Side-chain swaps in a nanobody designed against an ESX-1 secretion-associated protein

The target was an ESX-1 secretion-associated protein from Pseudonocardiaceae, possibly a single domain of it.

Target sequence: MESDPHVGLARIADVTPRTSAELVSALTRLARMADEWSDVVRGLQEPTRRLVGSAAAASVSMAARRAEEAFLELEMTLGDAQAARRSLPLATPKGEDRRPVV

Starting nanobody, numbered sequentially along the chain: EVQLVESGGGLVQAGGSLRLSCAASGFTASNYTNYWYRQAPGKEREWVAAIKSNGIGFYADSVKGRFTISRDNSKNTVYLQMNSLKPEDTAVYYCNVRAILPSFTFLGYWGQGTQVTVSS

All structures and changes in binding described here came from computation, not from experiment.

The first mutant, F58E, replaced a CDR2 ring that lay against the target's Arg65, Glu68, Glu69 and Leu72. Predicted affinity fell sharply, and the mutant could not be placed reliably on the target. The swap probably removed a broad nonpolar contact while bringing a negative charge close to two glutamates.

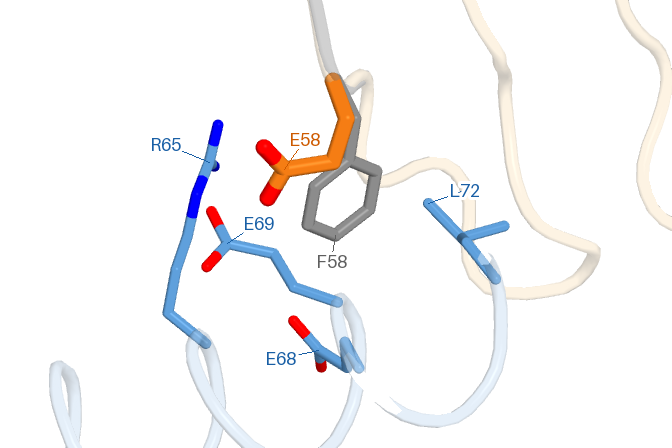
F58E laid onto the parent's pose beside target Arg65, Glu68, Glu69 and Leu72, with the old side chain gray, the new one orange and target residues blue. These views use one predicted model apiece and draw its polar contacts as dashes; some don't hold up in repeat predictions, and the text doesn't count them.

G108P altered a CDR3 glycine that only grazed the target's Asp97. The swap was predicted to diminish binding. No dependable pose emerged, but proline restricts the backbone and lacks an amide hydrogen, either of which may have disturbed the loop.

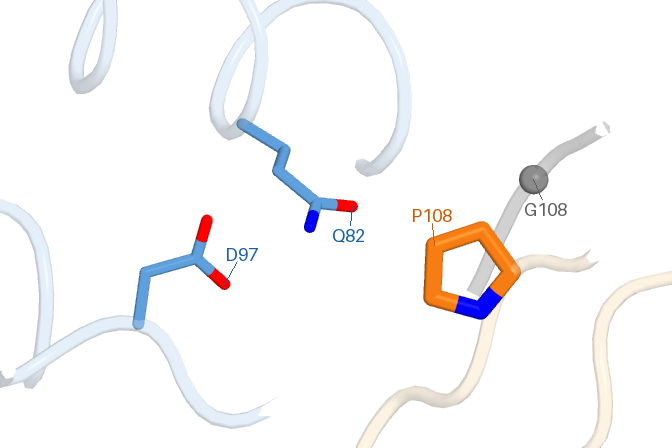
G108P with target Gln82 and Asp97.

Next, Y109D changed a CDR3 tyrosine that rested on the target's Arg98. Predicted affinity fell, and the binding position was again uncertain. Aspartate can pair with arginine, but it offers little of the ring's surface and may have been repelled by the target's neighboring Glu96 and Asp97.

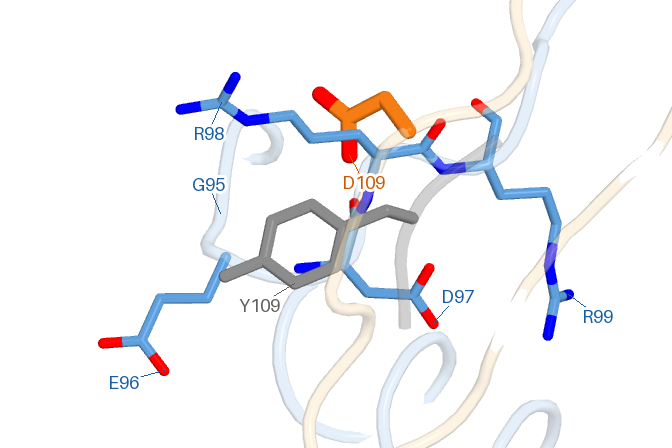
Y109D laid onto the parent's pose, with target residues Gly95 through Arg99.

The nanobody's own Arg98, in CDR3, touched the target's Glu75 and hydrogen-bonded to its backbone before the swap R98A. This mutant was predicted to boost binding and became the parent. Alanine still touched Glu75, without the hydrogen bond. The nanobody's Tyr37 gained contact with target Met76, while its Phe106 lost contact with Glu75. Removing a long side chain may have let the surfaces settle together.

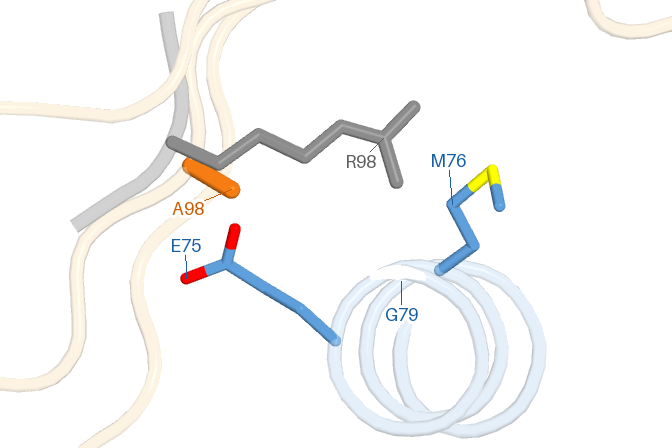
R98A with target Glu75, Met76 and Gly79.

F104Y added a hydroxyl to a CDR3 ring that lay along the target's Thr28, Arg29 and Arg32. Predicted affinity was essentially unchanged, and the parent was retained. Tyrosine kept all three partners, and the nanobody's Ile100 also reached Arg32. The shared ring seemed to do the work, with the hydroxyl merely tolerated.

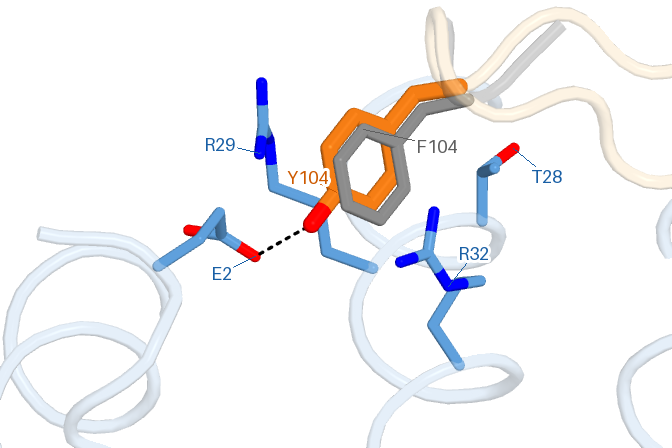
F104Y with target Glu2, Thr28, Arg29 and Arg32.

In CDR1, T33I replaced a threonine that hydrogen-bonded to the target's Glu75. This was predicted to diminish binding. Isoleucine met target Phe71 and Leu72 instead, and the nanobody moved. Its Ile100 gained contact with target Ala31, but its Lys52 left Phe71 and its Phe104 left Thr28. The added nonpolar contact apparently did not repay the lost hydrogen bond and the altered seating.

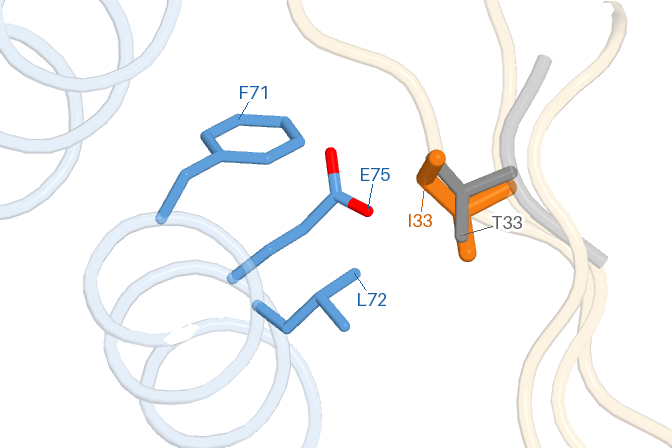
T33I with target Phe71, Leu72 and Glu75.

G108T returned to the CDR3 glycine, which had no steady target contact in the current parent. Predicted affinity rose, and the swap was carried forward alongside R98A. Threonine only brushed the target's Gln82, but the backbone of the nanobody's Leu101 gained a hydrogen bond to target Arg32. The benefit may therefore have been indirect, with threonine supporting a useful loop shape that proline had not.

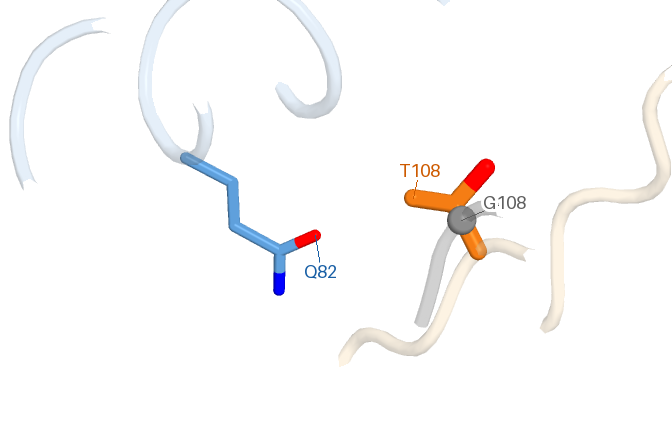
G108T with target Gln82.

T33I was then tried on this new parent, in which the threonine still hydrogen-bonded to the target's Glu75. Here it was predicted to diminish binding greatly. Isoleucine again lay against target Phe71 and Leu72, and the nanobody was displaced. Its Lys52 left Phe71 and formed a salt bridge with target Asp39, while its Phe106 regained Glu75. Both backgrounds suggested a need for a small polar residue here, although the contacts did not explain why this loss was larger.

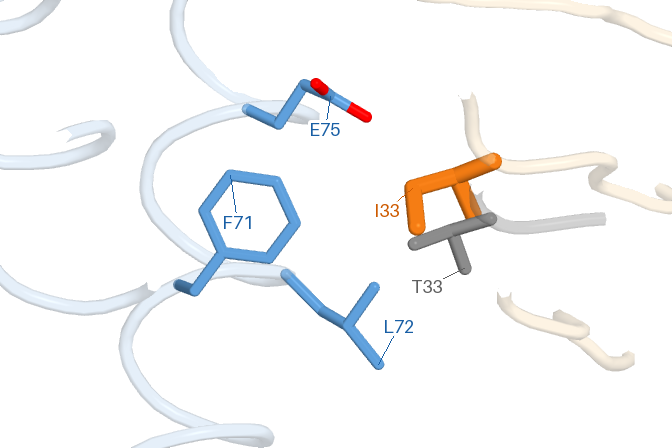
T33I on the later parent, with target Phe71, Leu72 and Glu75.

F58K put a positive charge in place of the CDR2 ring spanning the target's Arg65, Glu68, Glu69 and Leu72. A steep fall in predicted affinity followed. Lysine kept only Leu72 and paired with neither glutamate. The nanobody repositioned and made some new contacts, including a hydrogen bond from its Asn54 to Glu68, but its Tyr35, Ile56 and Gly57 lost target Leu72, Arg42 and Arg65, respectively. With both charges faring badly, this patch appeared to need a broad nonpolar side chain.

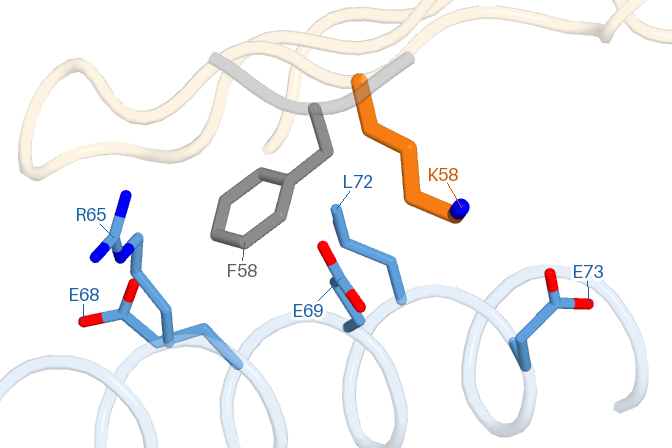
F58K with target Arg65, Glu68, Glu69, Leu72 and Glu73.

The next mutant combined A29F in CDR1 with I56R in CDR2. The alanine had no steady target contact, and the isoleucine leaned on the target's Arg42. Together the swaps were predicted to boost binding, and both entered the parent. Phe29 made no lasting contact either, whereas Arg56 formed a salt bridge with target Glu68 and stayed against Arg42 despite their like charges. The nanobody's position changed, its Lys52 leaving Glu68 and its Phe106 reaching Glu75. The salt bridge was a plausible source of the gain, but neither swap was tested alone.

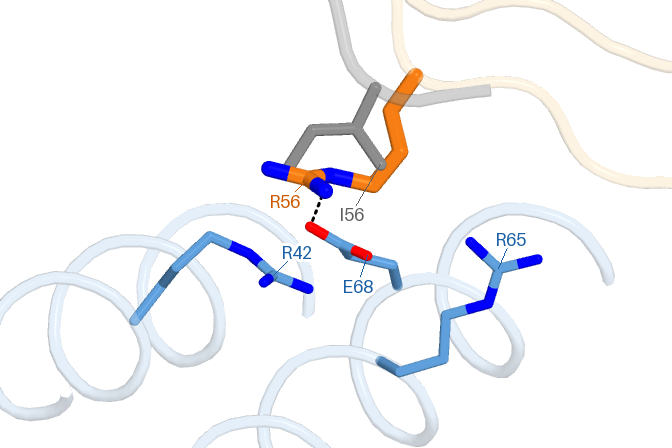
I56R with target Arg42, Arg65 and Glu68.

S30R changed a CDR1 serine that made no regular contact with the target. Predicted affinity held about level, and the swap was not kept. Arginine found no partner either, probably because the position lay too far from the target.

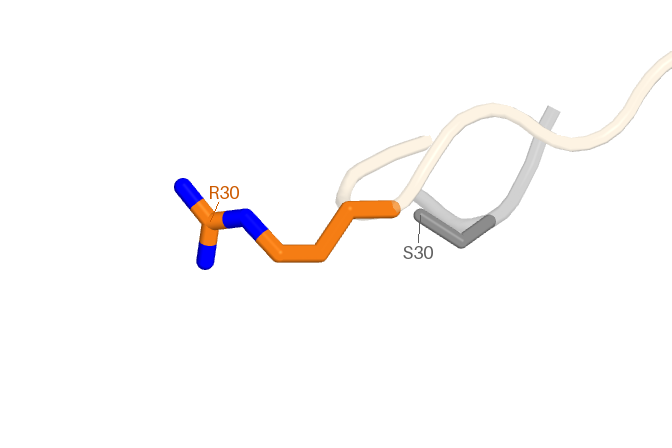
S30R, with no target residue close enough to be drawn.

In CDR3, F106M replaced a phenylalanine that sat against the target's Glu75, Leu78, Gly79 and Gln82 and hydrogen-bonded to Gln82 through its backbone. The mutant was predicted to diminish binding. Methionine retained the first three partners but lost both interactions with Gln82. Although nonpolar, its narrow, flexible chain probably covered this stretch of helix less well than the ring.

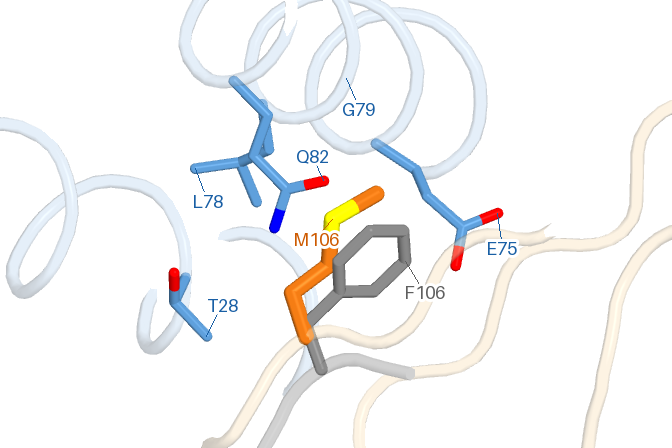
F106M with target Thr28, Glu75, Leu78, Gly79 and Gln82.

F106K replaced the same ring, again starting from contacts with the target's Glu75, Leu78, Gly79 and Gln82. Predicted affinity fell steeply. Lysine touched only Leu78, formed no salt bridge with Glu75, and left the nanobody in a different orientation. It shared methionine's lack of a flat surface and probably added the cost of bringing a charge against a largely nonpolar patch.

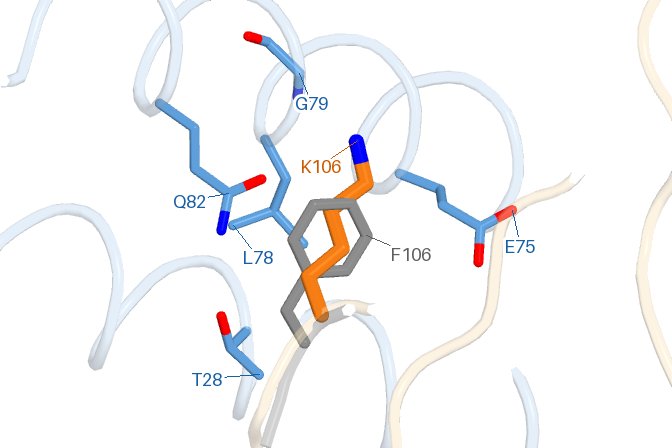
F106K with target Thr28, Glu75, Leu78, Gly79 and Gln82.

K52P removed a CDR2 lysine that formed a salt bridge with the target's Asp35 and lay against its Phe71. Predicted affinity fell. Proline held no steady contact with the target. The nanobody's Asn54 gained a hydrogen bond to target Glu68, but its Gly57 lost the backbone hydrogen bond to Arg65. The missing charge and reach probably mattered, though proline may also have distorted the loop.

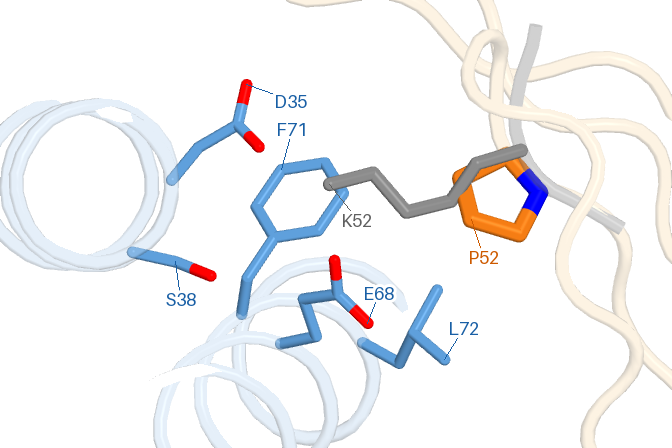
K52P with target Asp35, Ser38, Glu68, Phe71 and Leu72.

Y35F removed the hydroxyl from a CDR1 tyrosine that touched the target's Leu72, Glu75 and Met76 and hydrogen-bonded to Glu75. The swap was predicted to leave binding much as it was, so the parent stood. Phenylalanine kept all three contacts without the hydrogen bond. The nanobody's Ile100 gained target Ala31, while its Ala98 and Phe106 lost Glu75 and its Phe104 lost Thr28. The ring appeared to matter more than the hydroxyl.

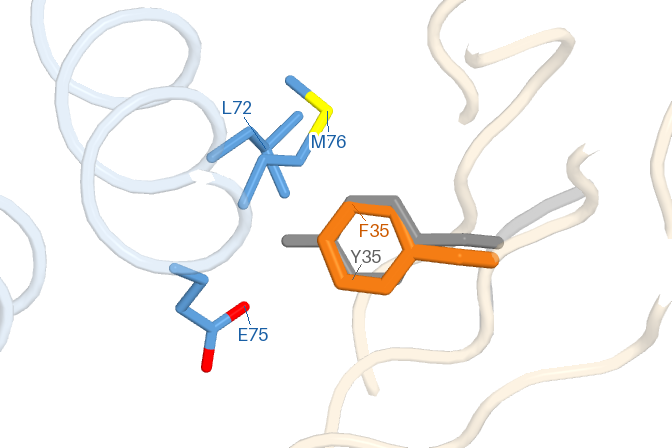
Y35F with target Leu72, Glu75 and Met76.

F58L placed an aliphatic side chain where the CDR2 ring met the target's Arg65, Glu68, Glu69 and Leu72. It was predicted to diminish binding, although less severely than the charged swaps had in earlier parents. Leucine kept all four partners, so the list of contacts did not explain the loss. A smaller, nonplanar side chain may simply have covered them less fully.

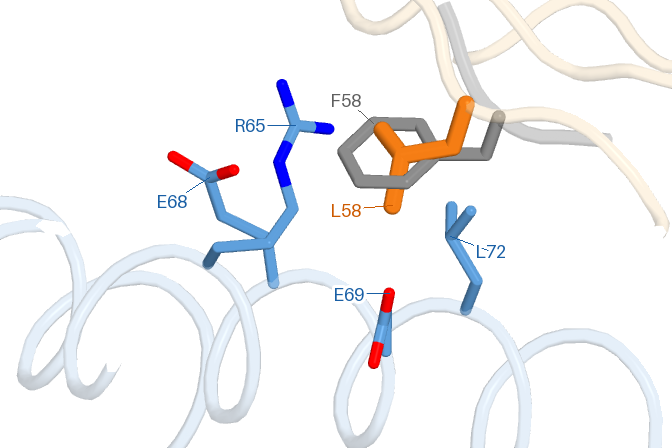
F58L with target Arg65, Glu68, Glu69 and Leu72.

The best design overall carried A29F, I56R, R98A and G108T. Its predicted affinity was far higher than that of the starting nanobody, and its interface was modelled with moderate confidence.

Final nanobody: EVQLVESGGGLVQAGGSLRLSCAASGFTFSNYTNYWYRQAPGKEREWVAAIKSNGRGFYADSVKGRFTISRDNSKNTVYLQMNSLKPEDTAVYYCNVAAILPSFTFLTYWGQGTQVTVSS

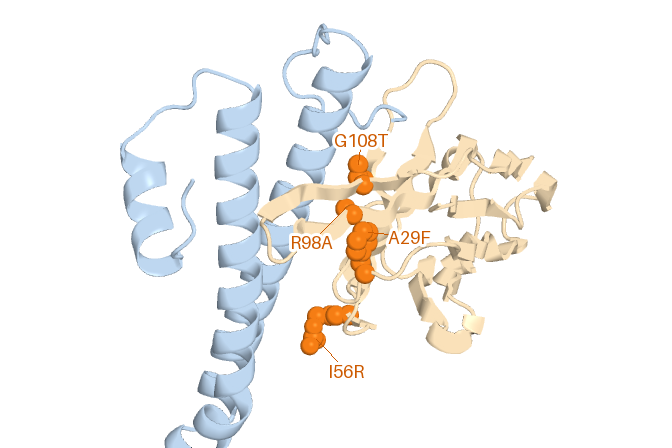
The whole final complex, with the target pale blue, the nanobody pale orange and the side chains that differ from the start as orange spheres.

Taken together, the predictions favored a binder that laid aromatic rings along the target's helices. Phenylalanine was preferred at nanobody position 58, over target Arg65, Glu68, Glu69 and Leu72, and at position 106, over target Glu75, Leu78, Gly79 and Gln82. Either phenylalanine or tyrosine served at position 35, against target Leu72 and Met76, and at position 104, against target Thr28, Arg29 and Arg32.

Around these rings, the predictions favored the nanobody's Thr33 hydrogen-bonding to target Glu75 and its Lys52 pairing with target Asp35. Its Arg56, pairing with target Glu68, was favored too, though only tested together with Phe29. In CDR3, alanine was preferred to arginine at position 98, and threonine to glycine at 108. The changes to avoid were charged or slimmer side chains at 58 and 106, isoleucine at 33, proline at 52 or 108, and aspartate at 109.